# Mutating a nanobody against elongation factor Tu

The target is elongation factor Tu from Oceanospirillales, possibly a single domain of it. The binder is a 123-residue nanobody.

Target: MKHPSGYTIEDVIETGKQRRAQFDFDKFQPDFMGLVFLNADRGWPITSGVRPAHQVTSDILTSGEQMFFENDILMPGESARAYIKLLAPEYYPKSLSVGKEINMNSGGRVIGKVTILELYNEILLVGS

Starting binder: QVQLVESGGGLAKPGGSLRLSCVATGTLKNVYTMGWYRQAPGKDRELVAEIIRGIGINYADSVKGRFTISRDDAKNAVYLQMSDLKSEDTAVYYCNIGRLLNPRDPGIRRLYWGQGTRVTVSS

Computed backbone of the complex, before any changes:
């Protein structure tokens, strides 16, 4: 119900609505679109603007902003599509492909996974 | 060419103690995190304890009060003192070091992992 930070689920939903309404694809410049799954054992939903760490390779962990366009929040145990912008893609070129599944992390724990559905930033593409 | 060498794993009885050690060989710059993860059969790898430069120490709730992480900068080493061991602590334990790829941005890190040391707690 309440997050340790004092936020309520209603606050999270409102944040999600606002961020979806303000979303601009051309300004955001996503690196890819992914299917985001949030593990069922998490006690708290996520919403647009969250920045979990993405395990893009076995040894590179990088922050990435997720912007959901079909939903205001993503509940534990559910999946939704998001546009994703990764931090510093020049550090891990040719690391992703359509269909690749990568873990997402928070606080040192795997909290879900992201499956690459469409890859826009060609620096990241394996082969081509 | 950084290698992490773990030691100290093995068999323990419930209530017993083990001390894990990890020594990094080679040159590491911009070390941000040093810690221990574990992976039990059929489960995802999880954080046990980590030291975050400039911030402090995090412990998994399941080990708080029983495990203590420490470091020795002169030896490039990190340790995990494990006390009051339980069967639930049975896992392969991995040393992990995270190095900042950009000193001004902790959002991107290169991770180094050891090969793992097995800890078995059984009666």
């Amino acid at each position: 119900m309440k997050h340790p930070s004092g936020y309520t689920i209603e606050d999270v939903i409102e944040t999600g609505k606002q961020r979806r309404a303000q979303f601009d694809f051309d300004k955001f410049q996503p690196d890819f679109m992914g299917l985001v799954f949030l593990n069922a054992d998490r006690g708290w939903p996520i919403t647009s603007g969250v920045r979990p760490a993405h395990q893009v390779t076995s040894d590179i962990l990088t922050s990435g902003e997720q912007m959901f366009f079909e939903n205001d929040i993503l509940m534990p145990g559910e999946s939704a599509r998001a546009y994703i912008k990764l931090l510093a893609p020049e550090y891990y070129p040719k690391s992703l492909s359509v269909g690749k599944e990568i873990n997402m992390n928070s606080g040192g724990r795997v909290i879900g996974k992201v499956t690459i559905l469409e890859l826009y930033n060609e620096i990241l593409l394996v082969g081509s | 060419q950084v290698q992490l060498v773990e030691s100290g794993g093995g068999l323990a009885k419930p209530g017993g103690s083990l001390r894990l050690s990890c020594v990094a060989t080679g040159t590491l710059k911009n070390v941000y995190t040093m810690g221990w993860y574990r992976q039990a059969p059929g489960k995802d790898r999880e954080l046990v304890a980590e030291i975050i430069r400039g911030i402090g120490i995090n412990y998994a709730d399941s080990v708080k009060g029983r495990f203590t992480i420490s470091r020795d900068d002169a030896k490039n080493a990190v340790y995990l003192q494990m006390s009051d061991l339980k069967s639930e602590d049975t896992a392969v334990y991995y040393c992990n070091i995270g190095r900042l790829l950009n000193p001004r941005d902790p959002g991107i890190r290169r991770l180094y992992w050891g090969q793992g040391t097995r800890v078995t707690v059984s009666s």

The target's site comprises strand residues Q55, I60–S63 and R109, helical Y91, and loop residues S58, D59, L87, A88, Y92, G107 and G108. Numbering runs sequentially along each chain, without an antibody scheme, and mutations always refer to the binder. All structures and binding effects here, however plausible, are computed rather than measured.

## 1. N58→D

Binder N58, in CDR2, has no steady target contact. Note re N58→D: predicted affinity stays as is. The aspartate only grazes target G107 and R109, probably too loosely for its charge to help. The starting design remains the running best.

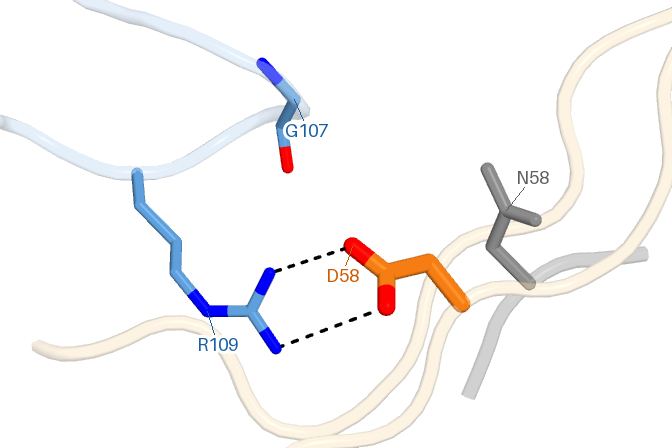
N58→D near target G107 and R109, with the old side chain gray, the new one orange and target residues blue. Here and below, any dashes link polar atoms that lie close in one sampled model; the text goes by what most predictions agree on, which may be fewer bonds.

## 2. L111→P

Binder L111, in CDR3, lies against target D59 and L61 and shares a backbone hydrogen bond with D59. With L111→P in place, the binder is predicted to fall far below the running best. No reliable pose emerges. Proline lacks an amide hydrogen and constrains the backbone, which likely disrupts the pairing.

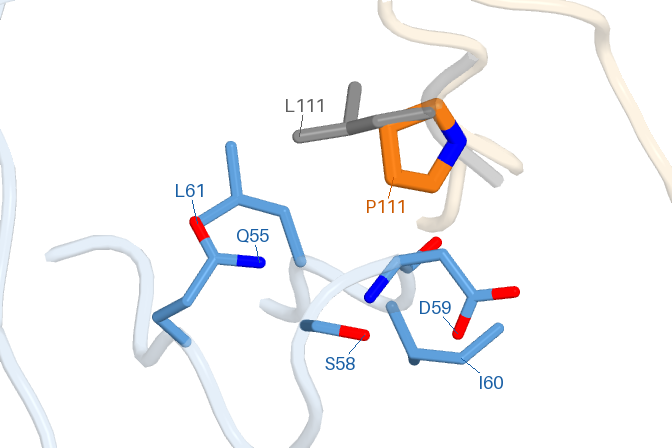
L111→P laid onto the earlier pose, beside target D59, I60 and L61.

## 3. G107→S

Binder G107, in CDR3, hydrogen-bonds backbone to backbone with target S63. Should the binder carry G107→S, its predicted affinity falls sharply. The complex has no dependable arrangement. Even serine is a small addition, so the loop may need a backbone shape that glycine adopts most easily.

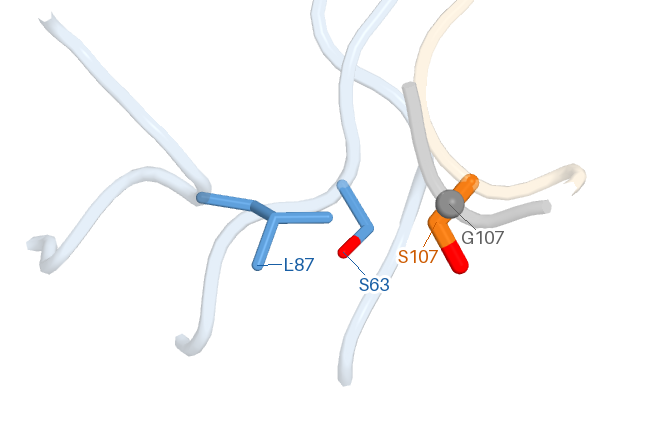
G107→S beside target S63 and L87.

## 4. I108→F

Binder I108, in CDR3, nestles among target I60, T62, L87, Y91 and Y92. Note: I108→F is expected to weaken the complex greatly. The binder cannot be placed with confidence. Phenylalanine is hydrophobic too, but its rigid ring probably fits this pocket poorly.

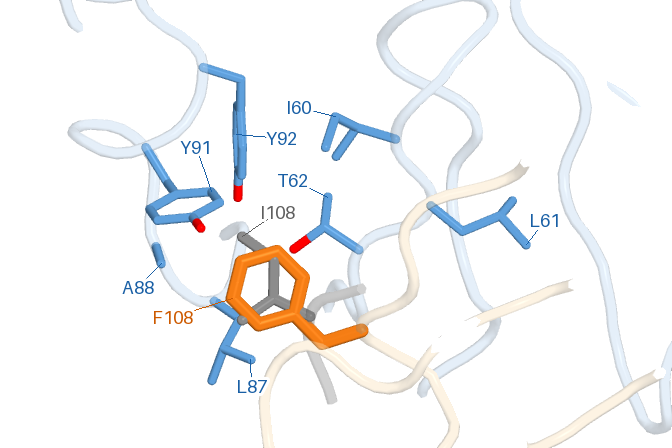
I108→F among target I60, T62, L87, Y91 and Y92.

## 5. I108→L/L111→Q

Binder I108 fills that pocket, while L111 meets target D59 and L61. Variant I108→L/L111→Q has a modelled affinity about level with the running best.

The leucine keeps only target Y91 and Y92, and the glutamine preserves the D59 backbone bond and L61 contact. Binder Y37 gains packing and L47 a backbone bond at target G108, while binder R110 settles against target D59. These additions may offset the lost packing. The pair is not kept.

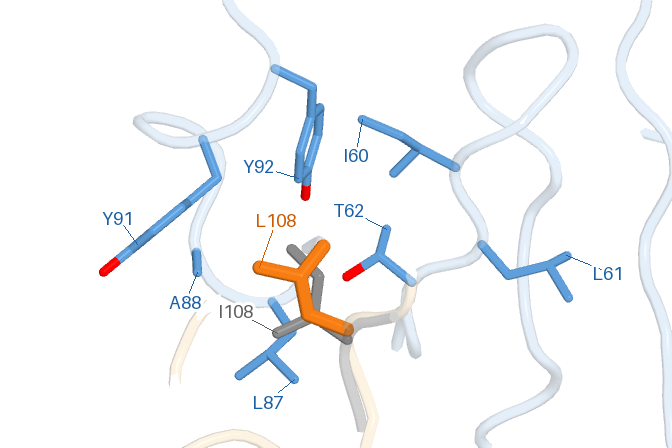
I108→L among target I60, T62, L87, Y91 and Y92.

## 6. G107→L/L111→N

Binder G107 and L111 pair with the target backbone at S63 and D59. The predicted outcome of G107→L/L111→N is a large loss of binding. No convincing pose is found. Losing glycine could suffice, given candidate 3, so the asparagine's effect is unknown.

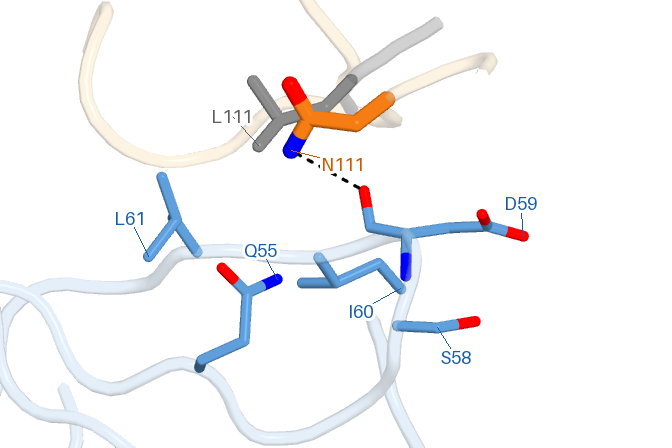
L111→N beside target D59, I60 and L61.

## 7. L101→V/R110→I

In CDR3, binder L101 rests on target Y91, and R110 forms a salt bridge with target D59 while touching I60. Note re L101→V/R110→I: predicted affinity drops steeply. The binding mode becomes uncertain. Isoleucine cannot form the salt bridge and valine has less reach, so either change could be responsible.

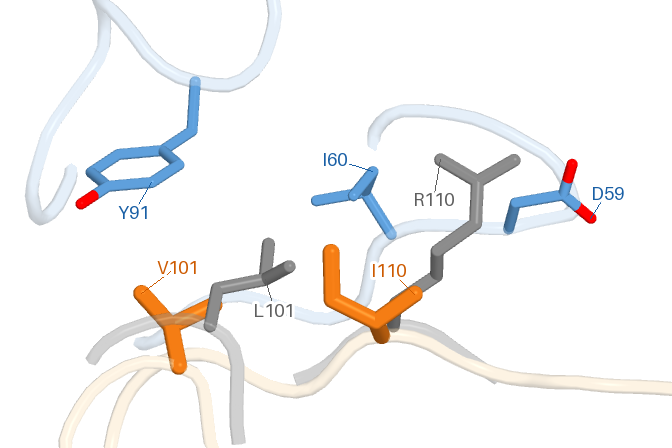
L101→V and R110→I with target D59, I60 and Y91.

## 8. D105→Q

Binder D105, in CDR3, just brushes target L87. With D105→Q in place, the binder is predicted to match the running best. Glutamine packs against L87, and binder N102, I108 and R110 gain contact with target Y91, A88 and D59, respectively. The extra contact brings no evident benefit, and the mutation is set aside.

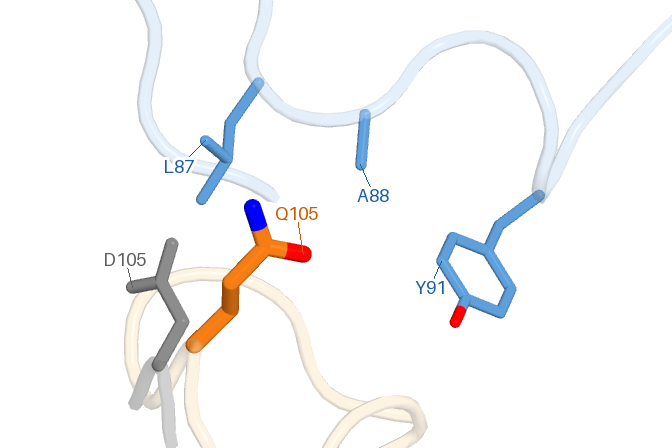
D105→Q near target L87, A88 and Y91.

## 9. G107→Y

Binder G107 supplies the backbone link to target S63. Should the binder carry G107→Y, its affinity is expected to fall a long way. No trustworthy pose results. As with serine, adding a side chain may disturb the local backbone.

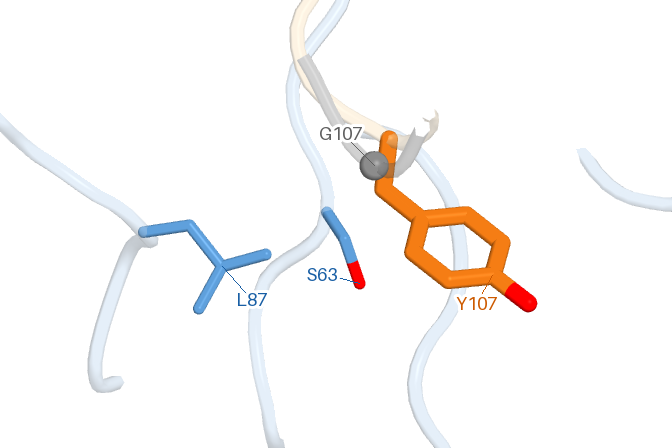
G107→Y beside target S63 and L87.

## 10. L101→I/L111→A

Binder L101 contacts target Y91, and L111 covers target D59 and L61. Note: L101→I/L111→A is expected to weaken the complex severely. The pose is unresolved. Alanine offers little surface to L61, and isoleucine's early branch may sit awkwardly against Y91, but neither effect is isolated.

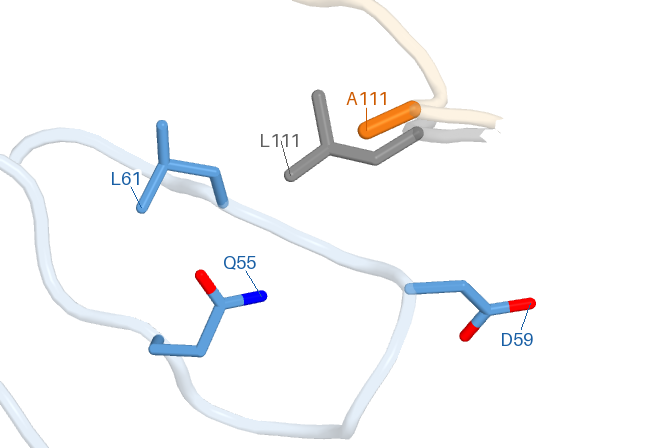
L111→A laid onto the earlier pose, near target Q55, D59 and L61.

## 11. G107→Y/I108→V

Binder G107 bonds to target S63, next to I108 in its pocket. Variant G107→Y/I108→V has a computed affinity far below the running best. Again there is no reliable pose. The tyrosine does this alone, so little can be learned about valine.

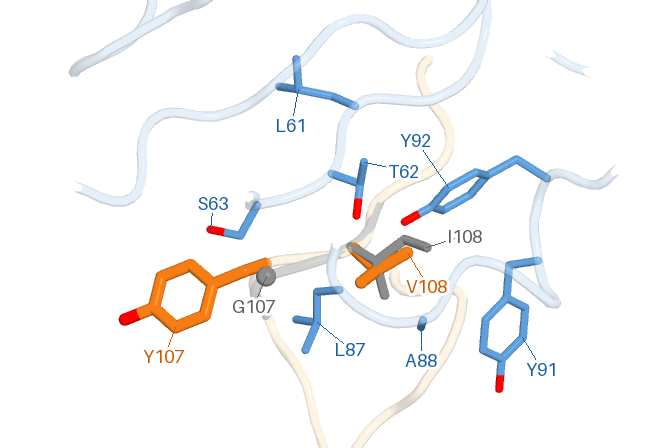
G107→Y and I108→V with target T62, S63, L87, Y91 and Y92.

## 12. G107→W

Binder G107 holds target S63 through its backbone alone. The predicted outcome of G107→W is a loss of binding.

Tryptophan retains the bond and packs against S63. Binder Y37 and L47 gain interactions with target G108, and binder D44 reaches target V110, while binder L111 stops packing on target D59. The penalty is milder than serine's, so bulk alone cannot explain this position. The new contacts may partly compensate for losing glycine.

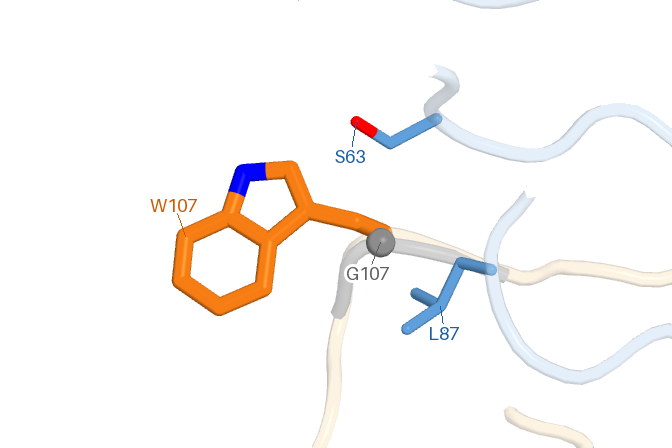
G107→W beside target S63 and L87.

## 13. D105→N/R110→K

Binder D105 skims target L87, and R110 engages target D59 and I60. Note re D105→N/R110→K: predicted affinity is essentially unchanged.

Asparagine rests against L87, and lysine keeps the D59 salt bridge but gives up I60. Binder L101 now reaches target I60, and binder I108 reaches target A88. Positive charge may be what matters most at binder position 110. Neither mutation is kept.

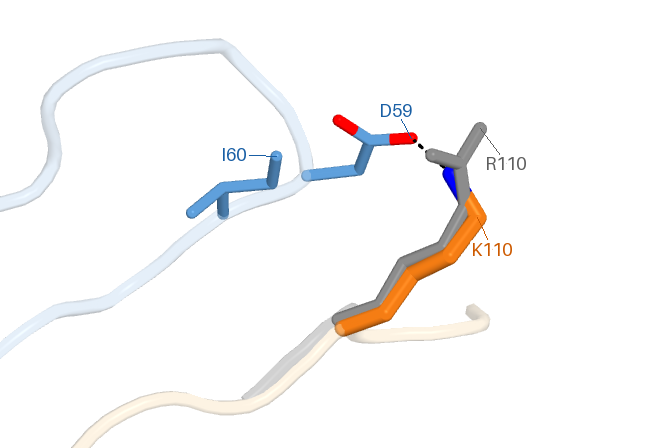
R110→K beside target D59 and I60.

## 14. R104→Y

Binder R104, in CDR3, makes no lasting target contact. With R104→Y in place, the modelled binder ties the running best. Tyrosine also stays clear of the target, which likely explains the indifference. Binder L101 gains target I60, and packing on target D59 passes from binder L111 to R110. The starting design stands.

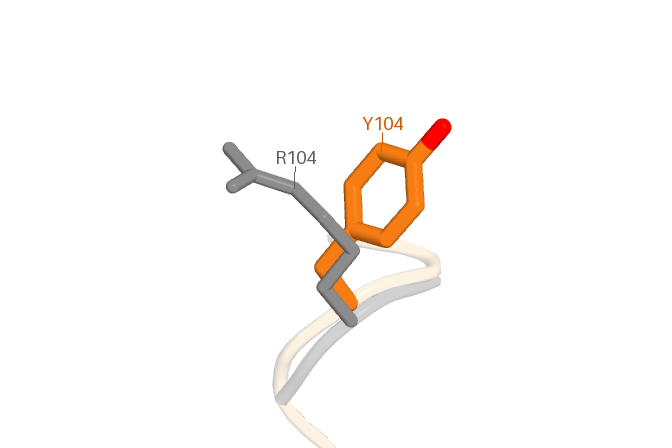
R104→Y, with no target residue close enough to draw.

## 15. N102→L

Binder N102, in CDR3, only lightly touches target Y91. Should the binder carry N102→L, its predicted affinity rises.

Leucine packs against Y91, and binder L47 gains a backbone bond with target G108. A nonpolar side chain plausibly suits the aromatic ring better than an amide, which is costly to strip of water. This candidate becomes the running best.

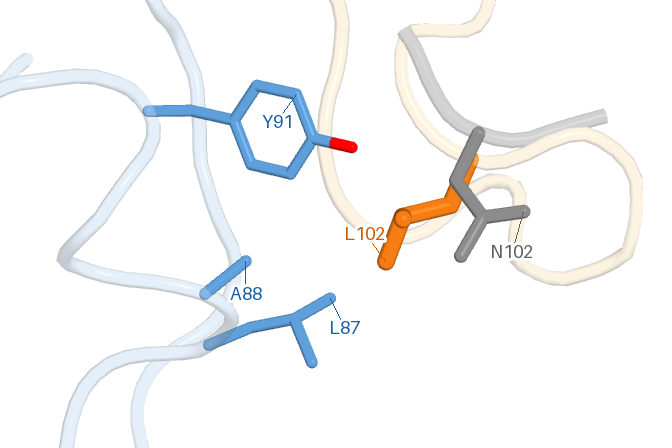
N102→L near target L87, A88 and Y91.

## 16. G107→D

In the new running best, binder G107 still bonds to target S63. Note: G107→D is expected to weaken the complex substantially.

Aspartate keeps the bond and lies against S63, but binder I108 loses target I60 and Y91. Replacing glycine seems to shift its neighbour within the pocket, so an intact hydrogen bond is not enough.

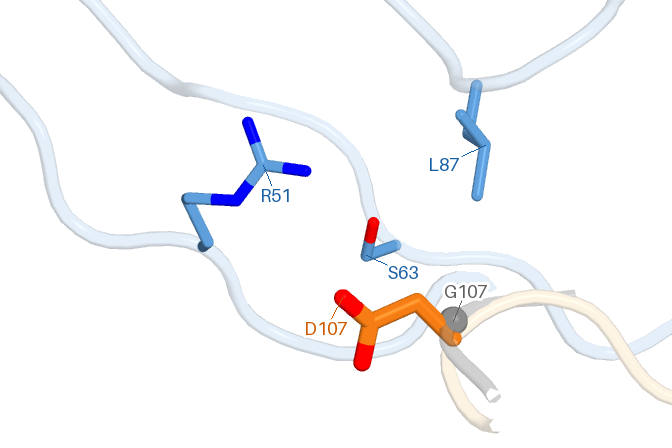
G107→D near target R51, S63 and L87.

## 17. I108→Y/R109→W

Binder I108 occupies its pocket, now including target A88, and binder R109, in CDR3, pairs with the backbone of target L61. Variant I108→Y/R109→W has much lower predicted affinity than the running best. No credible pose remains. Tyrosine may fit as poorly as phenylalanine, though tryptophan could also contribute.

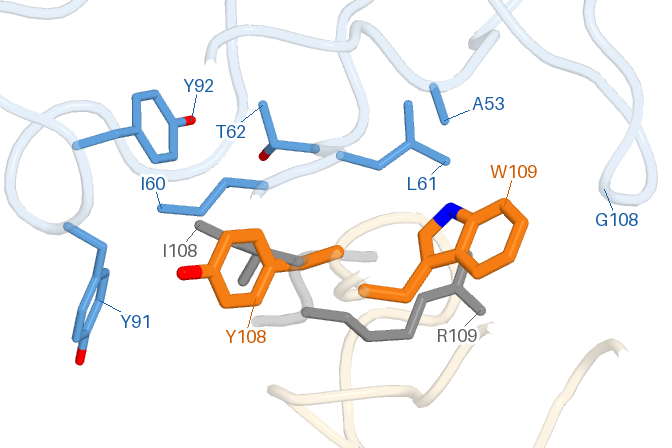
I108→Y and R109→W with target I60, L61, T62, Y91 and Y92.

## 18. N58→D/R109→I

Binder N58 has no stable contact, and binder R109 bonds to target L61 through its backbone. The predicted outcome of N58→D/R109→I is a gain in binding.

Isoleucine keeps the L61 bond, and the aspartate forms a salt bridge with target R109. In CDR2, binder E50 hydrogen-bonds to the backbone of target G108, and the backbone of binder Y59 bonds to target R109. Binder L47 loses its bond to target G108, and binder R110 leaves target I60.

Isoleucine favors strand geometry, and removing the binder's arginine may let target R109 approach CDR2. However, N58→D alone was neutral in the starting design and R109→I is untested alone, so credit cannot be divided. Both are carried forward.

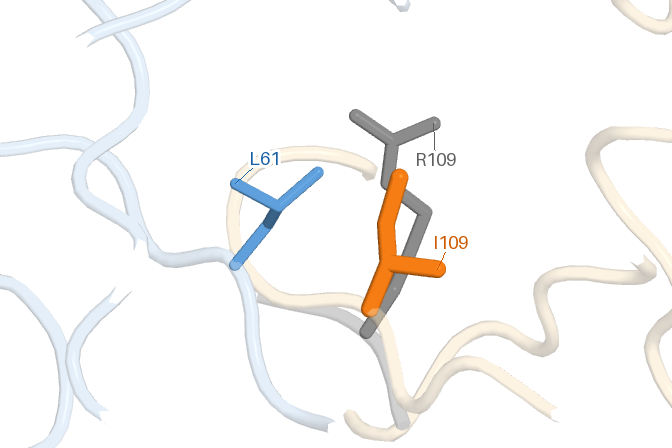
R109→I beside target L61.

## The best design

The best design carries N58→D/N102→L/R109→I. It is predicted to bind far better than the start, with a confidently modelled interface.

Final binder: QVQLVESGGGLAKPGGSLRLSCVATGTLKNVYTMGWYRQAPGKDRELVAEIIRGIGIDYADSVKGRFTISRDDAKNAVYLQMSDLKSEDTAVYYCNIGRLLLPRDPGIIRLYWGQGTRVTVSS

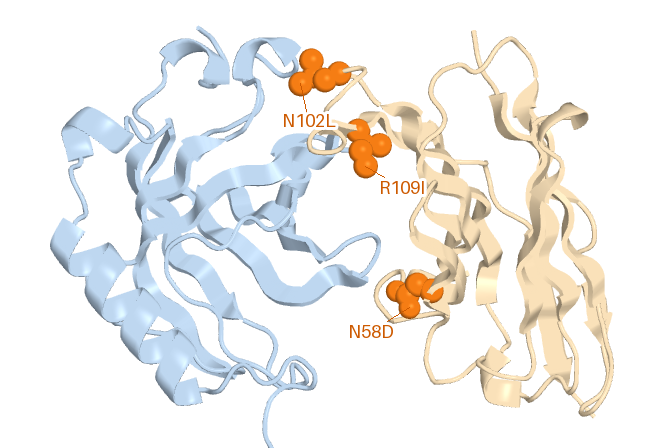
The final complex, with the target pale blue, the binder pale orange and the mutated side chains as orange spheres.

## What this target wants

The predictions favor a CDR3 whose positions 107, 109 and 111 pair with the target backbone at S63, L61 and D59. On the binder, they favor glycine at 107, isoleucine at 108 for the hydrophobic pocket, a positive charge at 110 facing target D59, and leucines at 101 and 102 against target Y91. Leucine at 108 and glutamine at 111 are tolerated together, while the changes tried at 104 and 105 offer little.

Binder D58 combined with I109 is also favored, with CDR2 engaging target G108 and R109, and framework Y37 and L47 resting on target G108. The changes to avoid in the binder, by these predictions, are any replacement of G107, aromatic rings at 108 and proline at 111.